Researcher: The target is a DUF2384 domain-containing protein from Mesorhizobium sp.: MHVAAPDARQGAGQPTIPVELEAFFAVAEKWHLSTEEQITLLGSPGRSTFFKWKKEGGTPPPDTRERVSHMLGIWKSLRILFTQDERGEAWVRAKNRYFDGASALDVMLEGMSGIIRVRRYLDAQRGA

The starting design is a 64-residue minibinder: QFDEDFENMSESERAREYAEILLEIAIEAGKITDEEWKELIRELYDEPDPSGSLFRYVVRLFAQ

The two are predicted to dock like this:
């Protein structure tokens, strides 16, 4: 314990959504994603909506929640595959021949299908 | 196949997964010590119904 009581949004009826958004923004910071990259990955909410989510949280639509789930899964897979001091940012930004010279991040920015392609690639690297 | 467990995962289970991500990032960023990380991971998985106070604490590690 170390803080004053949080507001009602976090304590009463929103058990997963604040953690989900905070996890997305924490990974976005680790990967040094620009505001435009973050907005695109979230399914292109309006800028005011995006900043509200970042500052106060919120209830993203189902498509956005699915995108975040896949992106966080990618982050977890990279932590599993590169367990040392490996930087996931370096991997997602590096040109990758499996994506025809595009980076994994470039592919993810194409949309939900791109995010899923990157997850499938990582699954294949694990021998699934 | 991706998240076959997704449809059966409770909101509490998903929150636990995402909190684990935040704890991993927090220890990497120096926001918590190794001993604090071990304790929080244990509490996260030992609680049959994790309280809002635990999850709120994990989120507040990143509040500005």
């Amino acid at each position: 314990m170390h803080v004053a009581a949080p507001d009602a949004r976090q304590g009463a009826g929103q058990p997963t959504i604040p953690v989900e958004l905070e996890a997305f923004f924490a990974v976005a910071e680790k990967w040094h994603l620009s505001t435009e990259e973050q907005i695109t990955l979230l399914g292109s909410p309006g800028r005011s909506t995006f900043f509200k989510w970042k500052k106060e949280g919120g209830t993203p639509p189902p498509d956005t929640r699915e995108r975040v789930s896949h992106m966080l899964g990618i982050w977890k897979s990279l932590r599993i595959l590169f367990t040392q001091d490996e930087r996931g940012e370096a991997w997602v930004r590096a040109k990758n021949r499996y994506f025809d010279g595009a980076s994994a991040l470039d592919v993810m920015l194409e949309g939900m299908s791109g995010i899923i392609r990157v997850r499938r690639y990582l699954d294949a690297q694990r021998g699934a | 196949q991706f998240d076959e467990d997704f449809e059966n995962m409770s909101e509490s289970e998903r929150a636990r997964e995402y909190a684990e991500i935040l704890l991993e990032i927090a220890i990497e960023a120096g926001k918590i010590t190794d001993e604090e990380w071990k304790e929080l991971i244990r509490e996260l998985y030992d609680e049959p119904d994790p309280s809002g106070s635990l999850f709120r604490y994990v989120v507040r590690l990143f509040a500005q």

Where does it sit?

Modeller: Its first helix lies across a helical surface that includes target V19, A23, A26, L72 and W75. Its third helix also approaches V19, and its N-terminal loop reaches target R119. All structures and effects on binding here are computed, not measured.

Researcher: The first trial pairs F2N with L22F. Loop residue F2 rests against target R119, and L22, in the first helix, against target E22 and A23.

Modeller: The pair is predicted to bind much more weakly, with no reliable placement. Phenylalanine may be too bulky at 22, though either mutation could be responsible.

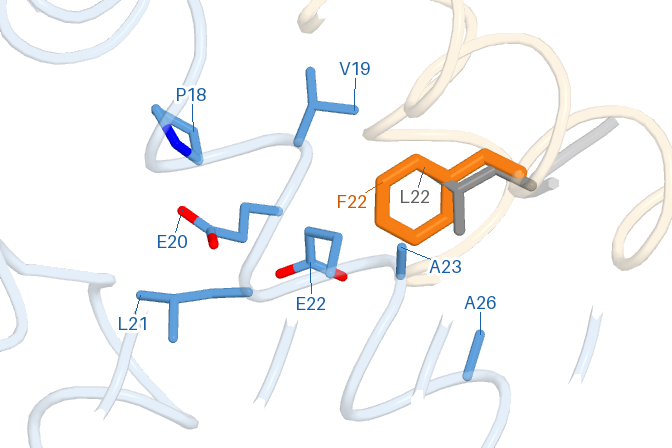
L22F near target E22 and A23, with the variant overlaid on the earlier pose (old side chain gray, new orange, target blue). Only one of the repeated predictions is pictured each time, with dashes for its possible hydrogen bonds; the text counts only contacts that most of the models share.

Researcher: What about E11P and E47G? Neither glutamate, in the first helix and a loop respectively, keeps a target contact.

Modeller: They come out behind in the prediction, and the pose is uncertain. Contacts don't explain it; proline and glycine might disturb the backbone.

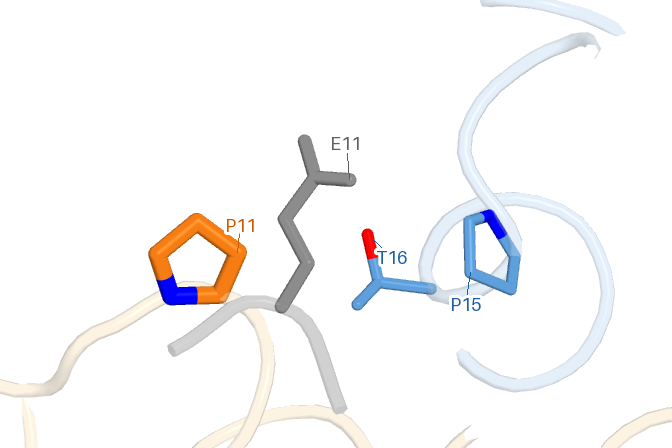
E11P beside target P15 and T16.

Researcher: Next is R14Q with L22F. R14, in the first helix, sits near the like-charged target R65, while L22 touches target E22 and A23.

Modeller: This is computed to be strongly unfavorable, again without a dependable pose. Both trials containing L22F fare badly, which implicates the ring without isolating it.

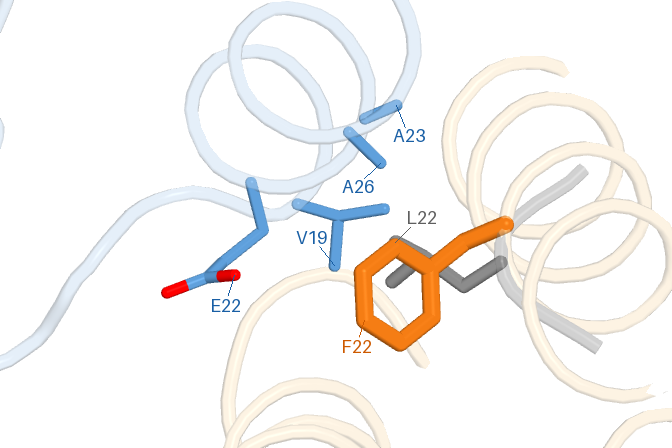
L22F among target V19, E22, A23 and A26.

Researcher: And F6L, E24Q and F55L? Loop residue F6 touches target S69. E24, in the first helix, lies on target W75 and salt-bridges R79. F55, in the third, meets target V19.

Modeller: The trio is predicted to bind much more tightly and becomes the incumbent. The pose shifts: L6 retains S69, Q24 only grazes its former partners, L55 loses steady contact, and binder V59 gains target I17. Smaller side chains may let the binder settle better, but the credit is shared.

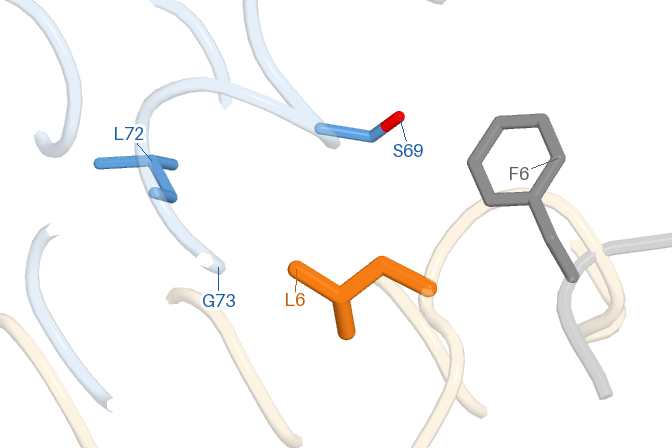
F6L near target S69, L72 and G73, with the old binder overlaid on the new pose.

Researcher: Now E4T and G52P. Loop residue E4 brushes target R119; G52, in the third helix, has no lasting contact.

Modeller: These come out ahead in the prediction, and both are kept. Neither new residue holds a contact, but the pose moves. Binder E11 hydrogen-bonds to target T16 and binder A15 packs against it, while V59 leaves I17. Proline may stiffen the start of its helix.

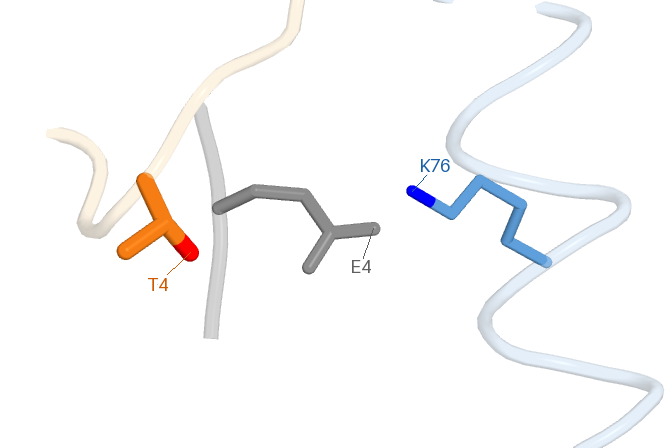
E4T near target K76.

Researcher: What of F2D with F62S? F2 now skims target R119, R120 and D123. F62, in the third helix, covers target E22 and A26.

Modeller: The variant is predicted to bind more tightly and takes over as incumbent. D2 salt-bridges target R126, and S62 hydrogen-bonds to target E22. These polar matches plausibly outweigh the packing that binder I25 loses on K30 and L55 on V19.

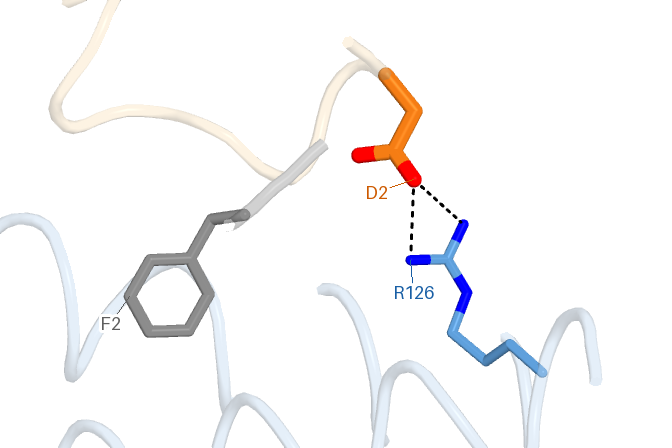
F2D by target R126, with the old binder overlaid on the new pose.

Researcher: Consider D5N and A29D. Loop residue D5 hardly reaches target R119, and A29, in the first helix, has no steady partner.

Modeller: Predicted binding is essentially unchanged, so the incumbent stays. N5 hydrogen-bonds to R119 and D29 salt-bridges target K30. Such bonds may barely repay the cost of displacing water.

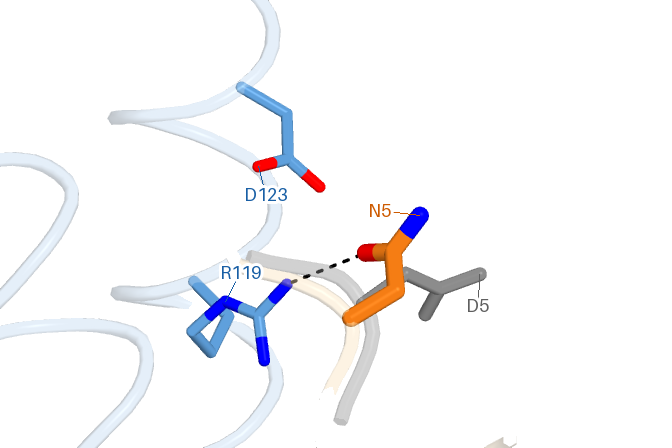
D5N near target R119 and D123.

Researcher: How about E7Y and I25R? Loop residue E7 touches target H70 and salt-bridges R119. I25, in the first helix, sits on target A26 and W75.

Modeller: They come out far behind in the prediction. Y7 lies against target E66 and H70 without the salt bridge. R25 leaves W75 and brings positive charge beside target K30. Both changes could hurt.

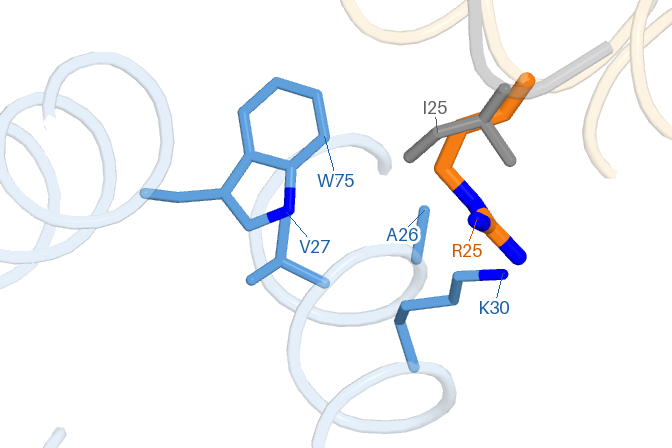
I25R among target A26, V27, K30 and W75.

Researcher: Take R16M, L22I and S53A. Of these helical residues, only L22 holds contacts, with target E22 and A23.

Modeller: The set is computed to be highly unfavorable. I22 keeps both partners and adds target V19, while M16 and A53 remain unengaged. The contacts offer little explanation, though isoleucine's branching near the backbone may fit poorly.

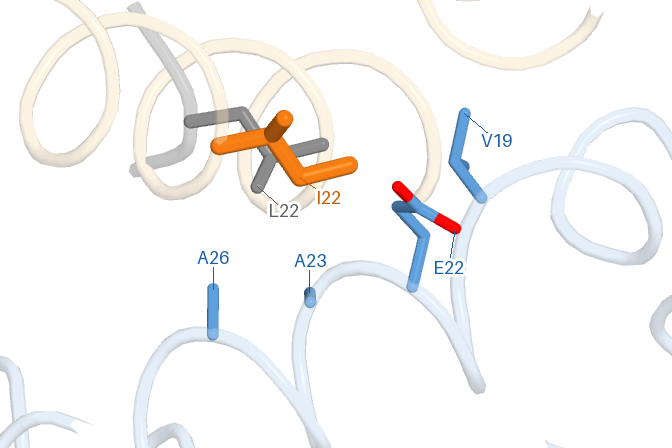
L22I against target V19, E22, A23 and A26.

Researcher: And E11R with A19R, both in the first helix? E11 now salt-bridges target R65, and A19 grazes target V19.

Modeller: Much weaker binding is predicted. The pose shifts, R11 has no steady partner, and R19 presses on V19. Binder A15, L55 and V59 lose packing around target P15 to P18. Charge reversal and crowding are plausible causes.

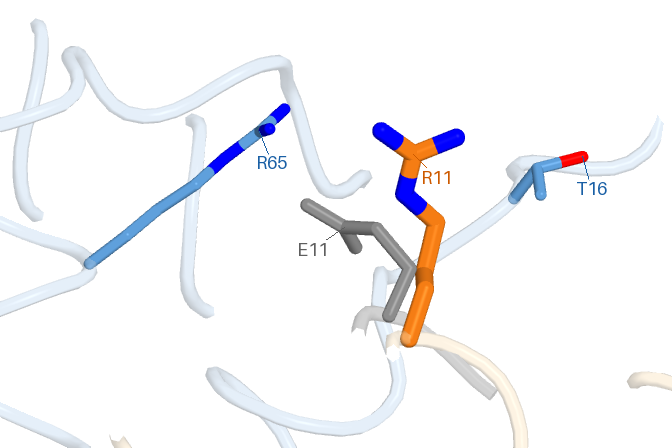
E11R near target T16 and R65.

Researcher: What happens with A15T and A19E? A15, in the first helix, rests on target T16, while A19 just reaches target V19.

Modeller: The prediction puts them far behind. T15 switches to V19, E19 scarcely touches it, and binder L55 and V59 lose packing nearby. This patch may need small side chains.

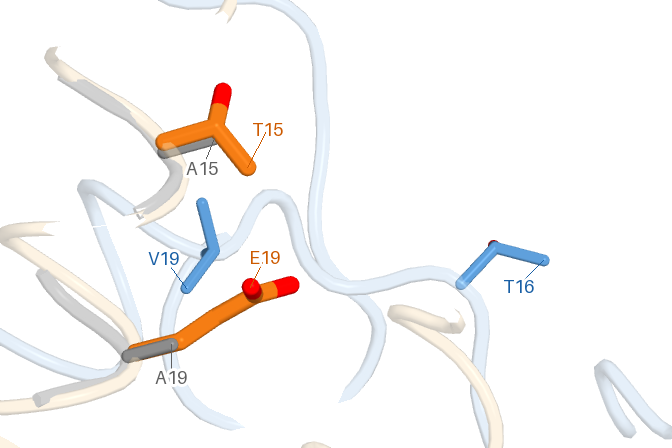
A15T and A19E beside target T16 and V19.

Researcher: Next, T4A and Y18F. In the incumbent, T4 touches target K76 and hydrogen-bonds to R126 and, through backbone, R119. Y18, in the first helix, packs against target V19, E20, A23 and L72.

Modeller: The pair is computed to be very unfavorable. F18 preserves that packing, but A4 disengages and D2 loses its salt bridge. A loosened loop is a likely cause, though tyrosine's hydroxyl may also matter.

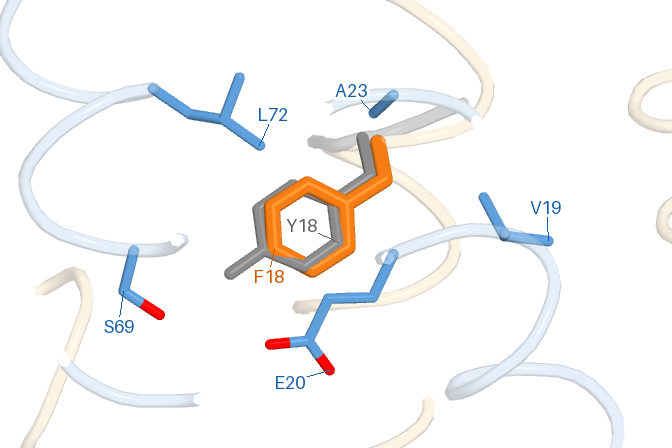
Y18F among target V19, E20, A23, S69 and L72.

Researcher: And L6A with Y18W? L6 lies against target S69, L72 and K76; Y18 against target V19, E20, A23 and L72.

Modeller: This variant is predicted to bind far more weakly. A6 only brushes target R119, W18 loses A23, and binder D2 and T4 shed contacts. Leucine probably anchors the loop, and tryptophan may be oversized.

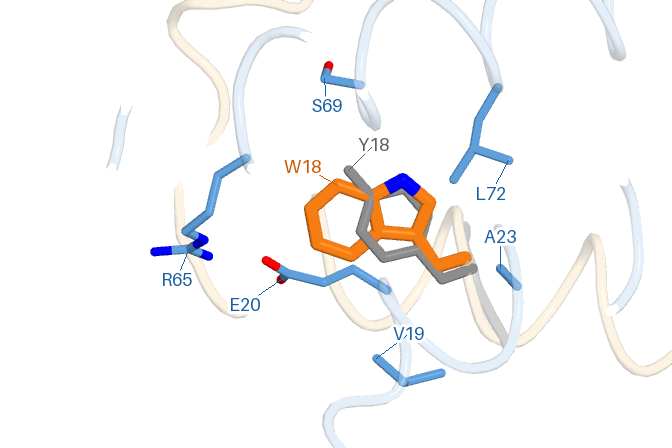
Y18W among target V19, E20, A23, R65, S69 and L72.

Researcher: What about A15P, Y18L and L55D? A15 touches target T16, Y18 fills the patch between target V19 and L72, and L55 now meets target P15.

Modeller: They come out far behind, with no trustworthy predicted pose. Proline within a helix, a lost ring and charge at a nonpolar contact could each contribute.

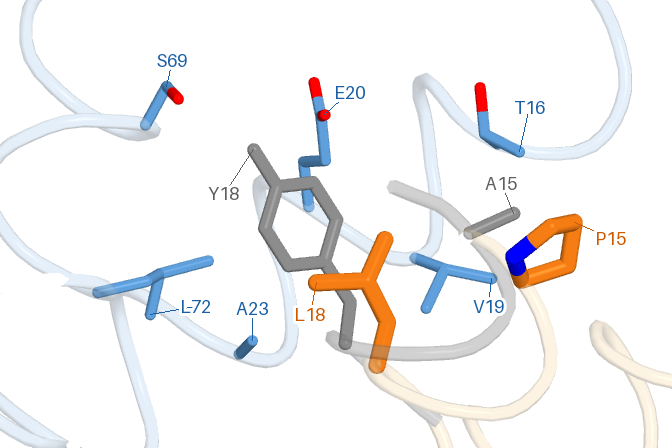
Y18L and A15P near target T16, V19 and L72.

Researcher: How do R56E and R60K fare? Neither third-helix arginine has a steady target contact.

Modeller: They come out about level in the prediction, leaving the incumbent in place. Neither replacement engages the target, which probably explains the tolerance.

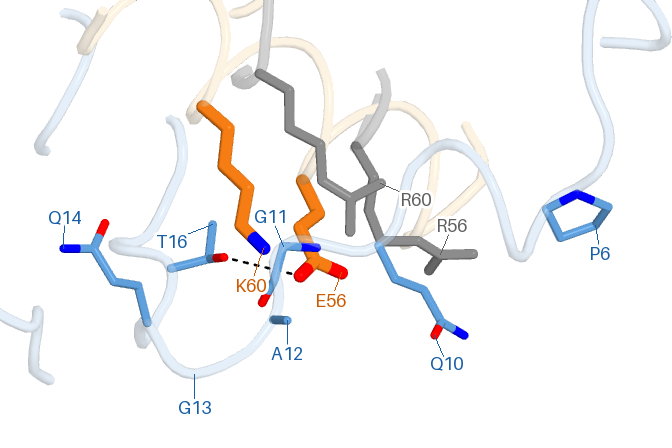
R60K and R56E with target Q10, Q14 and T16.

Researcher: Consider D2H, E11N and V59L. D2 salt-bridges target R126, E11 salt-bridges target R65, and V59 packs against target P18, V19 and E22.

Modeller: The combination is predicted to bind much more weakly. H2 merely grazes target D123, and N11 makes only a hydrogen bond to R65. L59 keeps its partners, but S62 loses its hydrogen bond. The missing salt bridges may contribute.

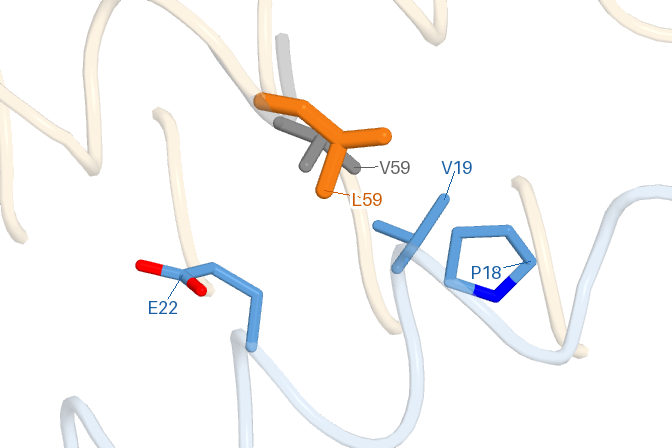
V59L against target P18, V19 and E22.

Researcher: Which design is best overall?

Modeller: The incumbent carrying F2D, E4T, F6L, E24Q, G52P, F55L and F62S. It has a confident modelled interface and is predicted to bind much more tightly than the start: QDDTDLENMSESERAREYAEILLQIAIEAGKITDEEWKELIRELYDEPDPSPSLLRYVVRLSAQ

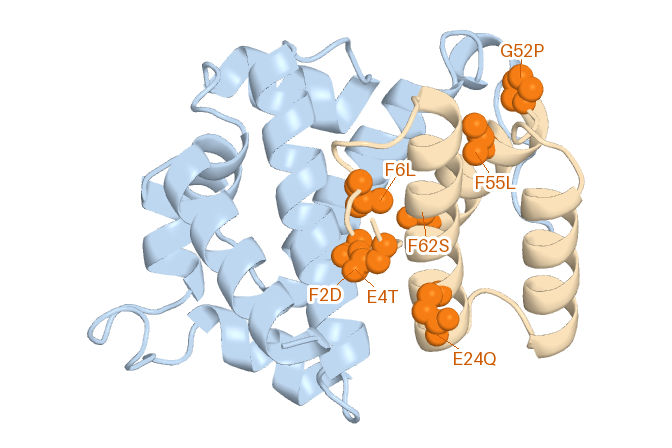
The final complex, with target pale blue, binder pale orange and mutated side chains as orange spheres.

Researcher: What does this target want from a binder?

Modeller: The predictions favor a closely fitted, largely nonpolar core: binder Y18, I21, L22 and I25 across target V19, A23, A26, L72 and W75, flanked by L6 and V59. Around it, they favor acidic residues facing basic ones: binder D2, E7, E11, E17 and E28 opposite target R126, R119, R65, K76 and R79, respectively. Small hydroxyl side chains suit binder positions 4 and 62, and alanine suits 15 and 19.

They argue against reshaping 18 or 22, enlarging 15 or 19, placing positive charge at 11 or 25, and adding proline to the first helix. Because every trial combines mutations, each single-position preference remains an inference.